Substitutions in a nanobody designed against a Sparus aurata immunoglobulin V-set protein

The starting design is a 112-residue nanobody that sits against strands and neighbouring loops of its target, an immunoglobulin V-set domain-containing protein from Sparus aurata. All structures and outcomes here are computed predictions, untested by experiment.

Target sequence: LTALIHELFLPLGVGCEELSPDKNEESSLEDSTVTLSYTYSKQADSNDHFFWYQQYPGKPPEFLLYISGLNVTRPAESLKSDTKFSTKLSEEKRGVILQISSAAVTDSVVYYCAVSDFNSHDTENQIR

Starting nanobody sequence: EVQLVESGGGLVQAGGSLRLSCVASGITEELLYMAWYRQPPGNERDWVATILFEDAKYADSVKGRFTVSRDNAKNTLYLQMNSLEPEDTATYYCWDEMRAIWGQGTLVTVSS

In silico complex, binder last:
Amino acid sequence: LTALIHELFLPLGVGCEELSPDKNEESSLEDSTVTLSYTYSKQADSNDHFFWYQQYPGKPPEFLLYISGLNVTRPAESLKSDTKFSTKLSEEKRGVILQISSAAVTDSVVYYCAVSDFNSHDTENQIR
Amino acid sequence: EVQLVESGGGLVQAGGSLRLSCVASGITEELLYMAWYRQPPGNERDWVATILFEDAKYADSVKGRFTVSRDNAKNTLYLQMNSLEPEDTATYYCWDEMRAIWGQGTLVTVSS
Repeated sequence: LTALIHELFLPLGVGCEELSPDKNEESSLEDSTVTLSYTYSKQADSNDHFFWYQQYPGKPPEFLLYISGLNVTRPAESLKSDTKFSTKLSEEKRGVILQISSAAVTDSVVYYCAVSDFNSHDTENQIR
Repeated sequence: EVQLVESGGGLVQAGGSLRLSCVASGITEELLYMAWYRQPPGNERDWVATILFEDAKYADSVKGRFTVSRDNAKNTLYLQMNSLEPEDTATYYCWDEMRAIWGQGTLVTVSS
């Protein structure tokens, strides 16, 4: 049995109350499909861009999958032929979902969903 | 590993044009979410433009004069700068939003 933990953290430099993880932890039997989800504060549209990351202990987060508010997806190049990870929006476009098929002990790491700060550039100076 | 290298900077007269390039090396993935920043001499780094897929946004000070674009086949991000003004003088940096990586910068000097 593998415990999968995800935590809301926005590694793209924007702290965002717009995304909340539905659970802080998820556990599953080996070889099952695991579903991780975030709730978005509004109904996703063409201006919304979501990014899934995976982070092993002591390592920086690595990009896994992209999904737009129009349900258009693209995997990381290293995962183009990989069917282990998939993502989708809920029917009402208020949920962002990651599915991990054939769960293994090595999948018991942290997963993040981040939302684009692309729109914030219209009105915000970068202060870093 | 992954590196971003800017080029195309130089000295240009006001009203002129330049095209900057940012080549990503050490990767095979698309440049999905990229930005240009600039740092005028003695000042803080300012946002110039961001591109995500086909959508681009620009700082008000460059809107209508600068255009960001991307050639995925060459792993290259471009900044076309037209109608340059002395206030555009700065070191221009490429930024990869997804990987949090800066380029080394290319200097643009606009003379009056």

Residues are numbered sequentially along each chain, not by an antibody scheme. In the nanobody's CDR1, Glu29 lies against target Ala76 and Glu77, Glu30 forms a salt bridge with target Arg74, and Tyr33 touches target Leu12, Phe51, Ser116 and Phe118. CDR2 gathers around target Phe118, with its Phe53 reaching target Tyr66 and Arg74. Met98 in CDR3 rests on target Phe51 and Phe63. Each candidate is made from the incumbent, the best design up to that point, and compared with it. All substitutions are in the nanobody.

The first candidate combines Leu32Pro and Arg99Leu. Leu32 only grazes target Arg74, and Arg99 has no stable contact. The variant is predicted to bind much more strongly and becomes the incumbent. The nanobody repositions, bringing Pro32 onto target Phe51 and Phe63 and Leu99 onto target Pro61. Its Val2 now meets target Pro60, while Ile27 lies against target Glu62 and the Thr28 backbone hydrogen-bonds to that glutamate. Both new side chains plausibly suit these nonpolar surfaces, but this candidate cannot separate their contributions.

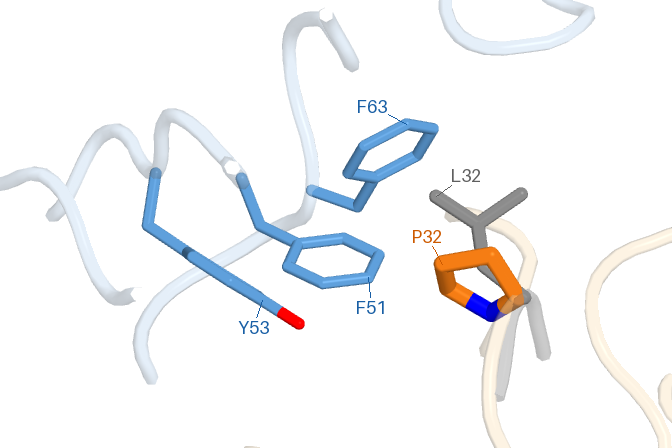
Leu32Pro near target Phe51, Tyr53 and Phe63, with the old binder laid onto the new pose, the old side chain gray, the new one orange and target residues blue. The close-ups each come from a single predicted structure, whose polar contacts are dashed; the text follows the consensus of the predictions, so the two can differ.

Met98Ile changes a CDR3 residue that lies on target Phe51 and Tyr53. Introducing it is predicted to raise binding, and it is carried forward. Ile98 keeps both contacts and adds target Ala114, although nanobody Lys57 loses a hydrogen bond to target Asn119. The branched, less flexible side chain probably fits this hydrophobic patch more snugly.

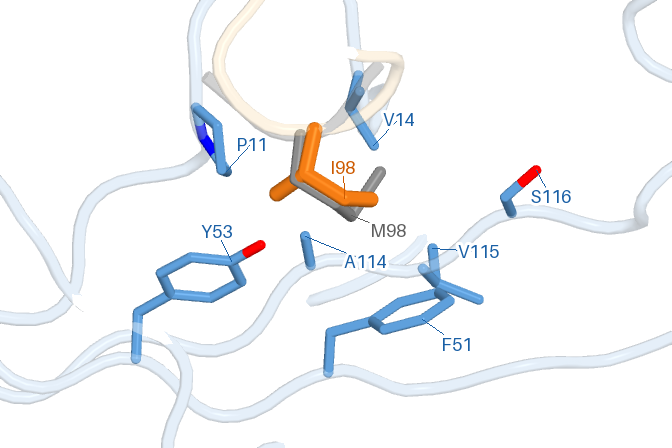
Met98Ile among target residues including Phe51, Tyr53 and Ala114.

Pro32Ile and Leu99Glu replace the proline on target Phe51 and Phe63 and the leucine on target Pro61. The modelled complex is likely looser than the incumbent's, and the pair is dropped. The pose changes, leaving Ile32 against target Arg74 and Glu99 without a lasting partner. The nanobody also loses its contacts with target Pro60 and Glu62, and its Glu29 approaches the like-charged target Glu77. Giving up nonpolar packing at both sites may undo the favorable placement of CDR1.

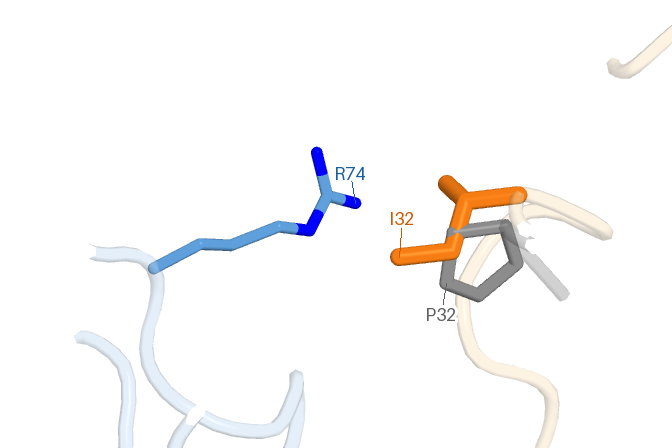
Pro32Ile beside target Arg74, with the old binder laid onto the new pose.

Asp55Ala alters a CDR2 residue that only brushes target Phe118. Following this substitution, the nanobody is expected to bind about as strongly as before, so the incumbent stays. Ala55 is equally peripheral, and the bond from Lys57 to target Asn119 returns. The carboxylate appears to contribute little in this pose.

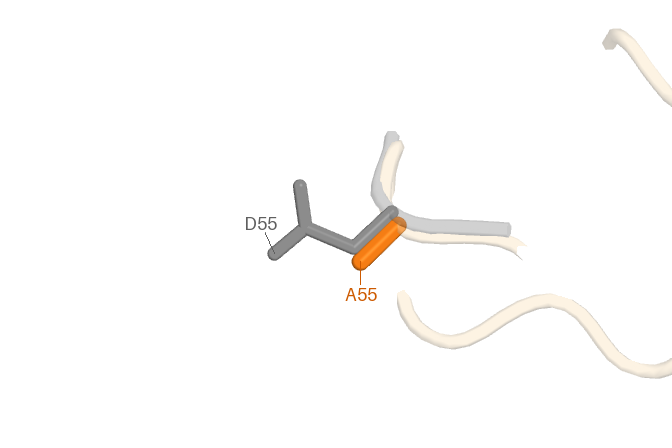
Asp55Ala, with no target residue near enough to be drawn.

Thr28His replaces a residue that hydrogen-bonds to target Glu62 through both backbone and side chain. Its predicted effect on binding is neutral, and it is not retained. His28 makes both bonds, suggesting that either polar side chain can serve. Lys57 again regains its bond to target Asn119 without evident benefit.

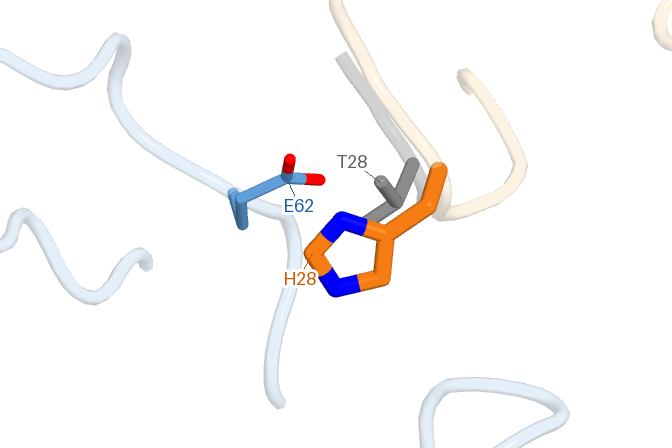
Thr28His beside target Glu62.

Tyr33Leu is paired with Ala100Lys. Tyr33 packs against target Phe51, Ser116 and Phe118 and hydrogen-bonds to the serine, whereas Ala100 has no regular partner. Against the target, the variant is predicted to perform better, and it becomes the incumbent with both substitutions. In an adjusted pose, Leu33 keeps the two phenylalanines but leaves Ser116, and Lys57 bonds to target Asn119. Lys100 makes no persistent contact. A smaller aliphatic group may settle more easily between the rings, though an indirect effect of the lysine cannot be excluded.

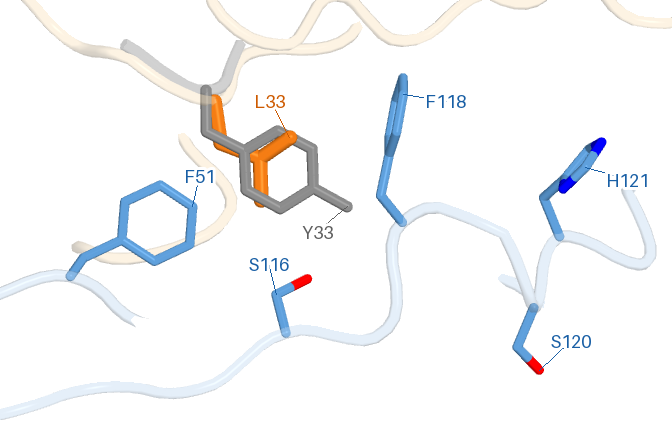
Tyr33Leu among target residues including Phe51, Ser116 and Phe118.

The next candidate carries Glu30Arg and Phe53Tyr. Glu30 lies on target Phe63, near the like charge of target Glu77, and nanobody Phe53 contacts target Phe63, Tyr66 and Arg74. The variant is predicted to bind far less strongly and is discarded. The pose moves, Arg30 scarcely reaches Phe63, and Tyr53 of the nanobody retains only Tyr66 and Arg74. Weaker coverage of target Phe63 may outweigh any relief of charge repulsion.

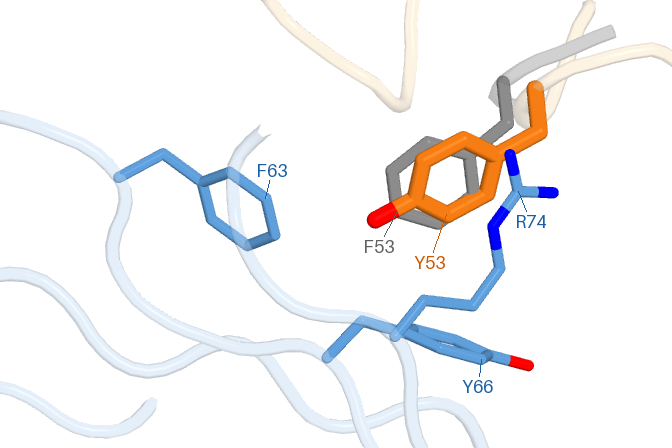
Phe53Tyr with target Phe63, Tyr66 and Arg74.

Thr28Phe and Leu33Phe change the threonine bonded to target Glu62 and the leucine on target Phe51 and Phe118. Introducing them is predicted to lower binding, and neither is kept. Phe28 retains only the backbone bond. Phe33 adds target Ser116, and nanobody Thr50 and Glu97 gain bonds to target His121, but Ile98 loses target Ala114. The missing side-chain bond could be responsible, as could a ring at position 33 crowding its neighbours.

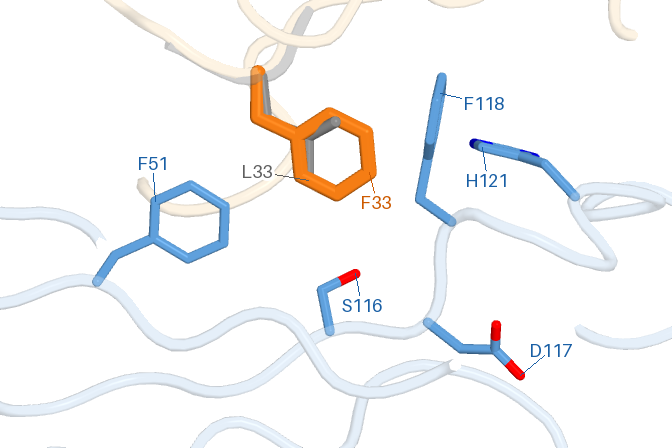
Leu33Phe among target residues including Phe51, Ser116, Phe118 and His121.

Thr50Pro and Ile51Pro alter adjacent residues, the first resting on target Phe118 and the second just skimming it. The predicted complex is likely much looser, and the incumbent stands. No reliable pose emerges, so new contacts cannot be assigned. Consecutive prolines restrict the backbone and remove its amide hydrogens, which may disrupt the strand leading into CDR2.

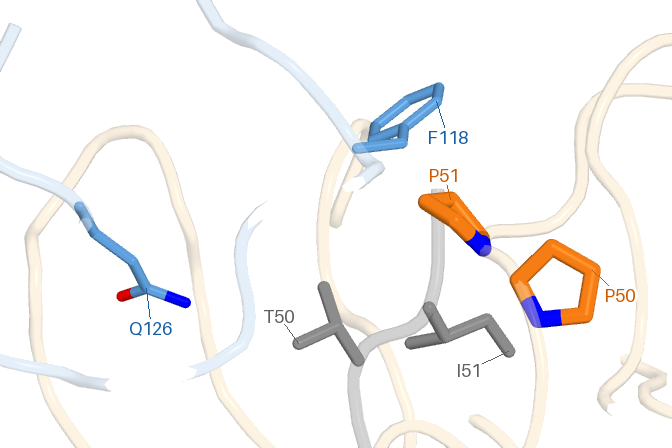
Thr50Pro and Ile51Pro with target Phe118 and Gln126.

Phe53Trp enlarges the nanobody ring that meets target Phe63, Tyr66 and Arg74. Following this substitution, predicted binding is weaker, and the phenylalanine is kept. Trp53 reaches the same partners, but nanobody Leu52 loses target Tyr66. The bulkier indole may interfere with its neighbour's packing.

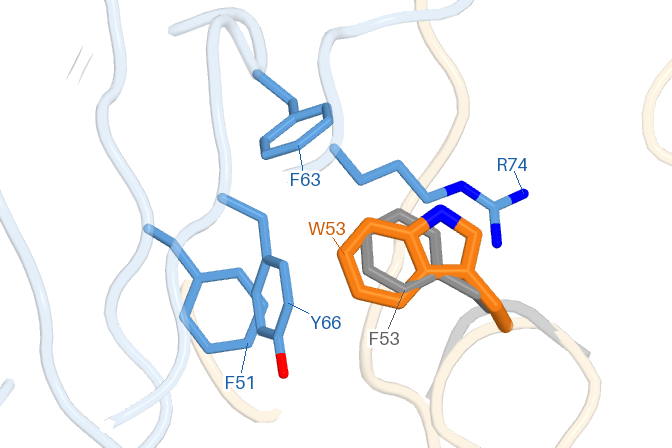
Phe53Trp with target Phe51, Phe63, Tyr66 and Arg74.

Ile27Trp and Ile51Phe replace isoleucines that lie, respectively, against target Glu62 and at the edge of target Phe118. Their predicted effect on binding is strongly negative, and both are dropped. Trp27 lies on target Pro60 and Pro61 instead, while the nanobody's Phe51 remains marginal. The backbones of nanobody Thr28 and Glu29 lose their bonds to target Glu62, and Leu52 loses target Tyr66. The added bulk may displace both loops.

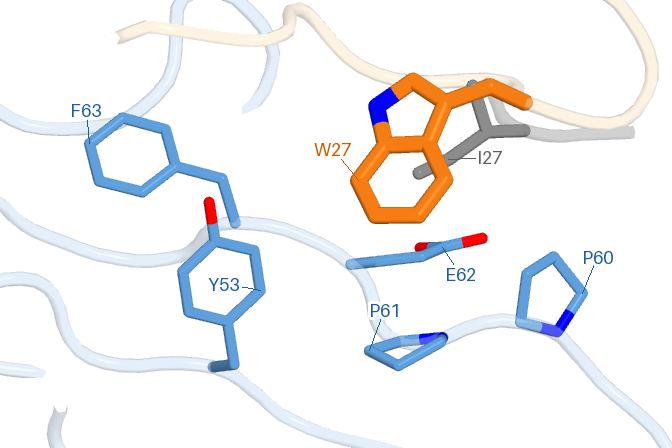
Ile27Trp among target residues including Pro60, Pro61 and Glu62.

Pro32Leu restores the starting residue in place of the proline on target Phe51 and Phe63. The variant is predicted to perform far worse than the incumbent and is set aside. Leu32 touches both rings, yet the pose shifts, Val2 leaves target Pro60, and Thr28 loses both bonds to target Glu62. This single substitution suggests that proline supplies more than a nonpolar surface, probably holding CDR1 in a shape that presents its backbone to the glutamate.

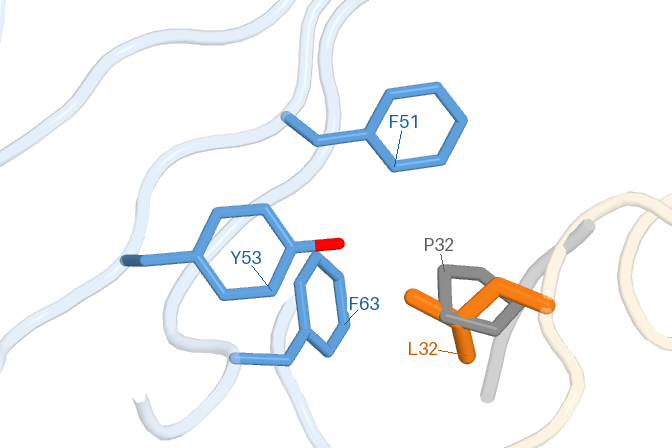
Pro32Leu with target Phe51, Tyr53 and Phe63.

Gly26Leu is combined with Leu52Thr. Gly26 lightly touches target Pro60, while Leu52 spans target His49, Phe51, Tyr66 and Phe118. The variant is expected to bind much less strongly and is not adopted. In the altered pose, Leu26 finds no steady partner, Thr52 reaches only His49 and Phe118, and Thr28 and Glu29 lose their bonds to target Glu62. Threonine seems too short for this aromatic cluster, and losing glycine may separately strain CDR1.

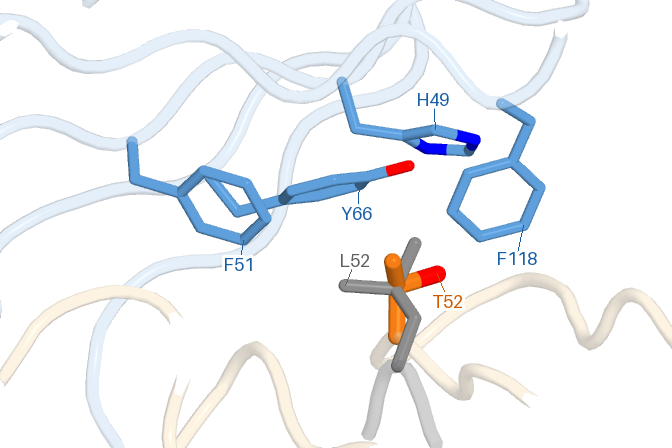
Leu52Thr with target His49, Phe51, Tyr66 and Phe118.

Leu52Tyr and Glu97Thr change the same leucine and a glutamate in slight contact with target Ser116. Introducing them is predicted to lower binding sharply, so the incumbent remains. Tyr52 hydrogen-bonds to target His49 and Tyr66 and keeps target Phe118, but loses target Phe51, which nanobody Phe53 now touches. Thr97 stays peripheral. The new bonds may not compensate for leucine's nonpolar fit, although removing the glutamate could also matter.

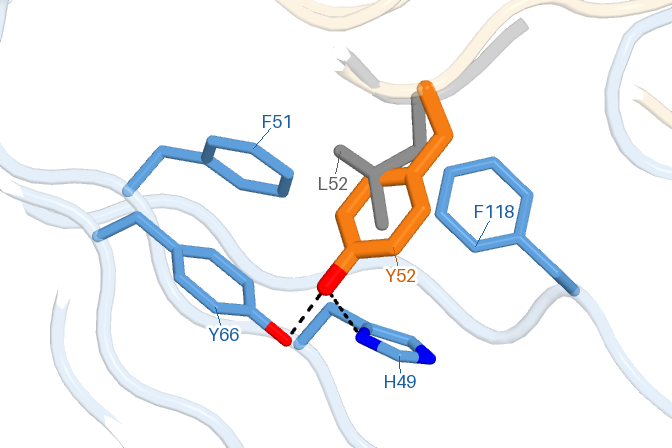
Leu52Tyr with target His49, Phe51, Tyr66 and Phe118.

Gly26Ile and Pro32Ile replace the glycine bordering target Pro60 and the proline on target Phe51 and Phe63. The modelled complex is likely far looser, and the pair is discarded. Ile26 has no stable contact and Ile32 keeps both rings, but the nanobody shifts, parting Val2 from target Pro60 and Thr28 from its bonds to target Glu62. The resemblance to Pro32Leu again points to loop shape.

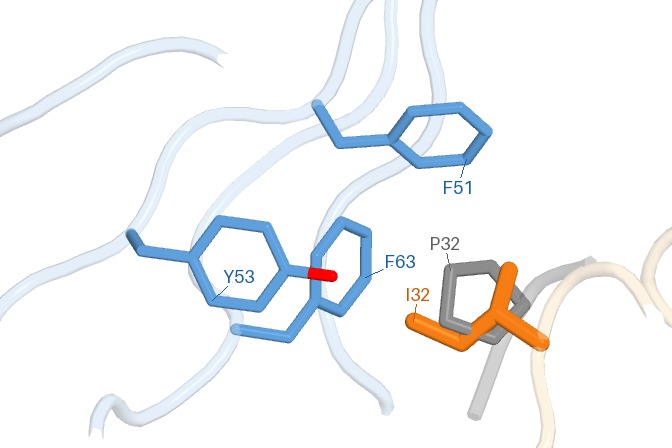
Pro32Ile with target Phe51, Tyr53 and Phe63.

Phe53Leu removes the nanobody's aromatic ring from target Phe63, Tyr66 and Arg74. Following this substitution, the nanobody is predicted to bind much more weakly, and the incumbent is unchanged. Leu53 keeps all three partners, while Leu99 loses target Pro61. These contacts hardly explain so large a decline, though a flat ring may suit aromatic and guanidinium groups better than leucine does.

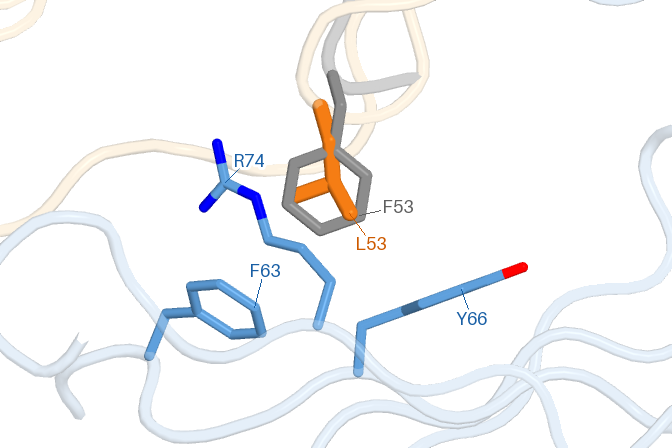
Phe53Leu with target Phe63, Tyr66 and Arg74.

Glu29Ile accompanies Phe53Ile. Glu29 lies against target Glu62, bonds to it through the backbone, and also hydrogen-bonds to target Ser78; Phe53 covers target Phe63, Tyr66 and Arg74. The predicted effect is strongly negative, and neither substitution is retained. The nanobody repositions, with Ile29 on target Tyr53 and Pro61, Ile53 no longer on target Tyr66, and Thr28 unbonded from target Glu62. A new salt bridge from Asp55 to target Arg74 apparently cannot offset these losses.

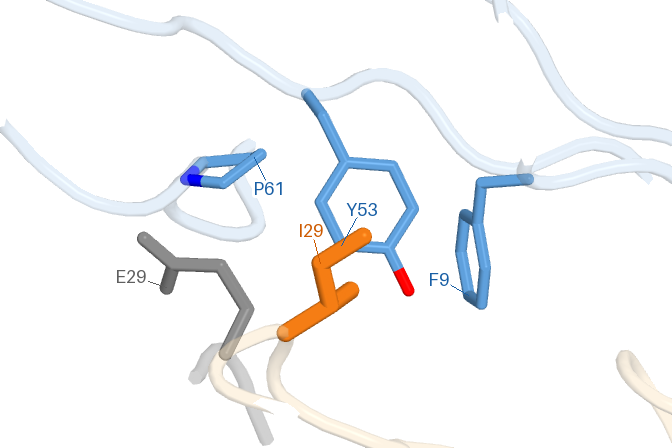
Glu29Ile with target Phe9, Tyr53 and Pro61, the old binder laid onto the new pose.

Ile51Val and Phe53Leu change the isoleucine at the margin of target Phe118 and the ring on target Phe63, Tyr66 and Arg74. The variant is predicted to perform worse than the incumbent and is dropped. Val51 and Leu53 keep the same partners. The decline is smaller than with Phe53Leu alone, so valine may soften it, but the contacts at these positions do not show how.

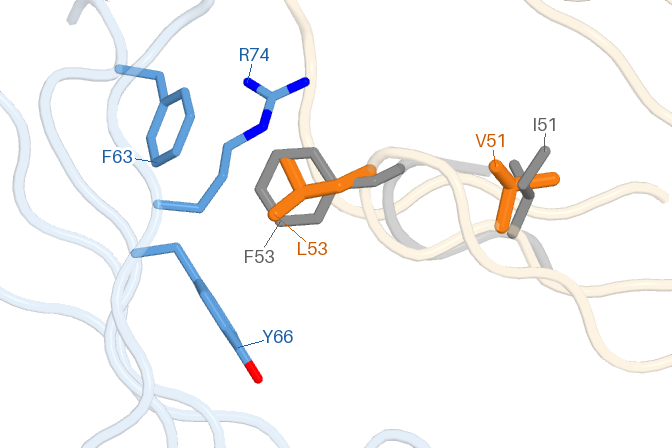
Ile51Val and Phe53Leu with target Phe63, Tyr66 and Arg74.

The best design overall carries Leu32Pro, Tyr33Leu, Met98Ile, Arg99Leu and Ala100Lys. It has a confidently modelled interface and is predicted to bind far better than the starting design.

Final nanobody sequence: EVQLVESGGGLVQAGGSLRLSCVASGITEELPLMAWYRQPPGNERDWVATILFEDAKYADSVKGRFTVSRDNAKNTLYLQMNSLEPEDTATYYCWDEILKIWGQGTLVTVSS

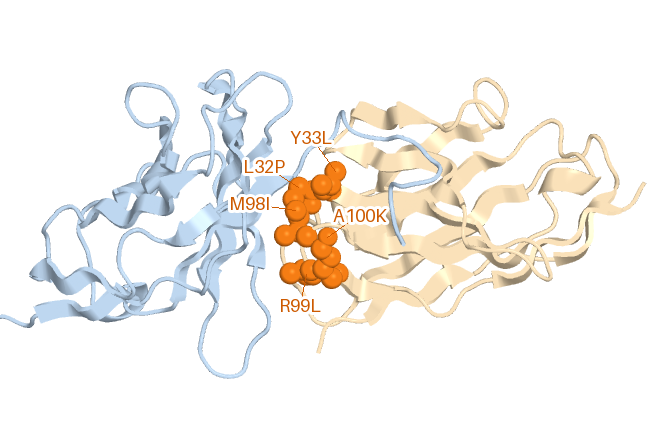
The whole final complex, with the target pale blue, the nanobody pale orange and side chains that differ from the start shown as orange spheres.

For this target, the predictions favor closely fitted nonpolar side chains over its aromatic surface. In the nanobody these are proline at 32 against target Phe51 and Phe63, isoleucine at 98 against target Phe51, Tyr53 and Ala114, and phenylalanine at 53 against target Phe63, Tyr66 and Arg74. Leucines also feature in the favored design, at 33 on target Phe51 and Phe118, at 52 in the cluster around target Tyr66 and Phe118, and at 99 on target Tyr53 and Pro61, although each was varied only alongside another substitution.

The predictions also favor a CDR1 whose backbone at 28 and 29 bonds to target Glu62, with threonine or histidine at 28, while position 55 tolerates alanine. They disfavor replacing Pro32 or Phe53, including with larger or aliphatic hydrophobes at 53. On the less direct evidence of paired substitutions, they also disfavor bulky residues at 26 and 27, consecutive prolines at 50 and 51, and polar or charged replacements for the leucines at 52 and 99.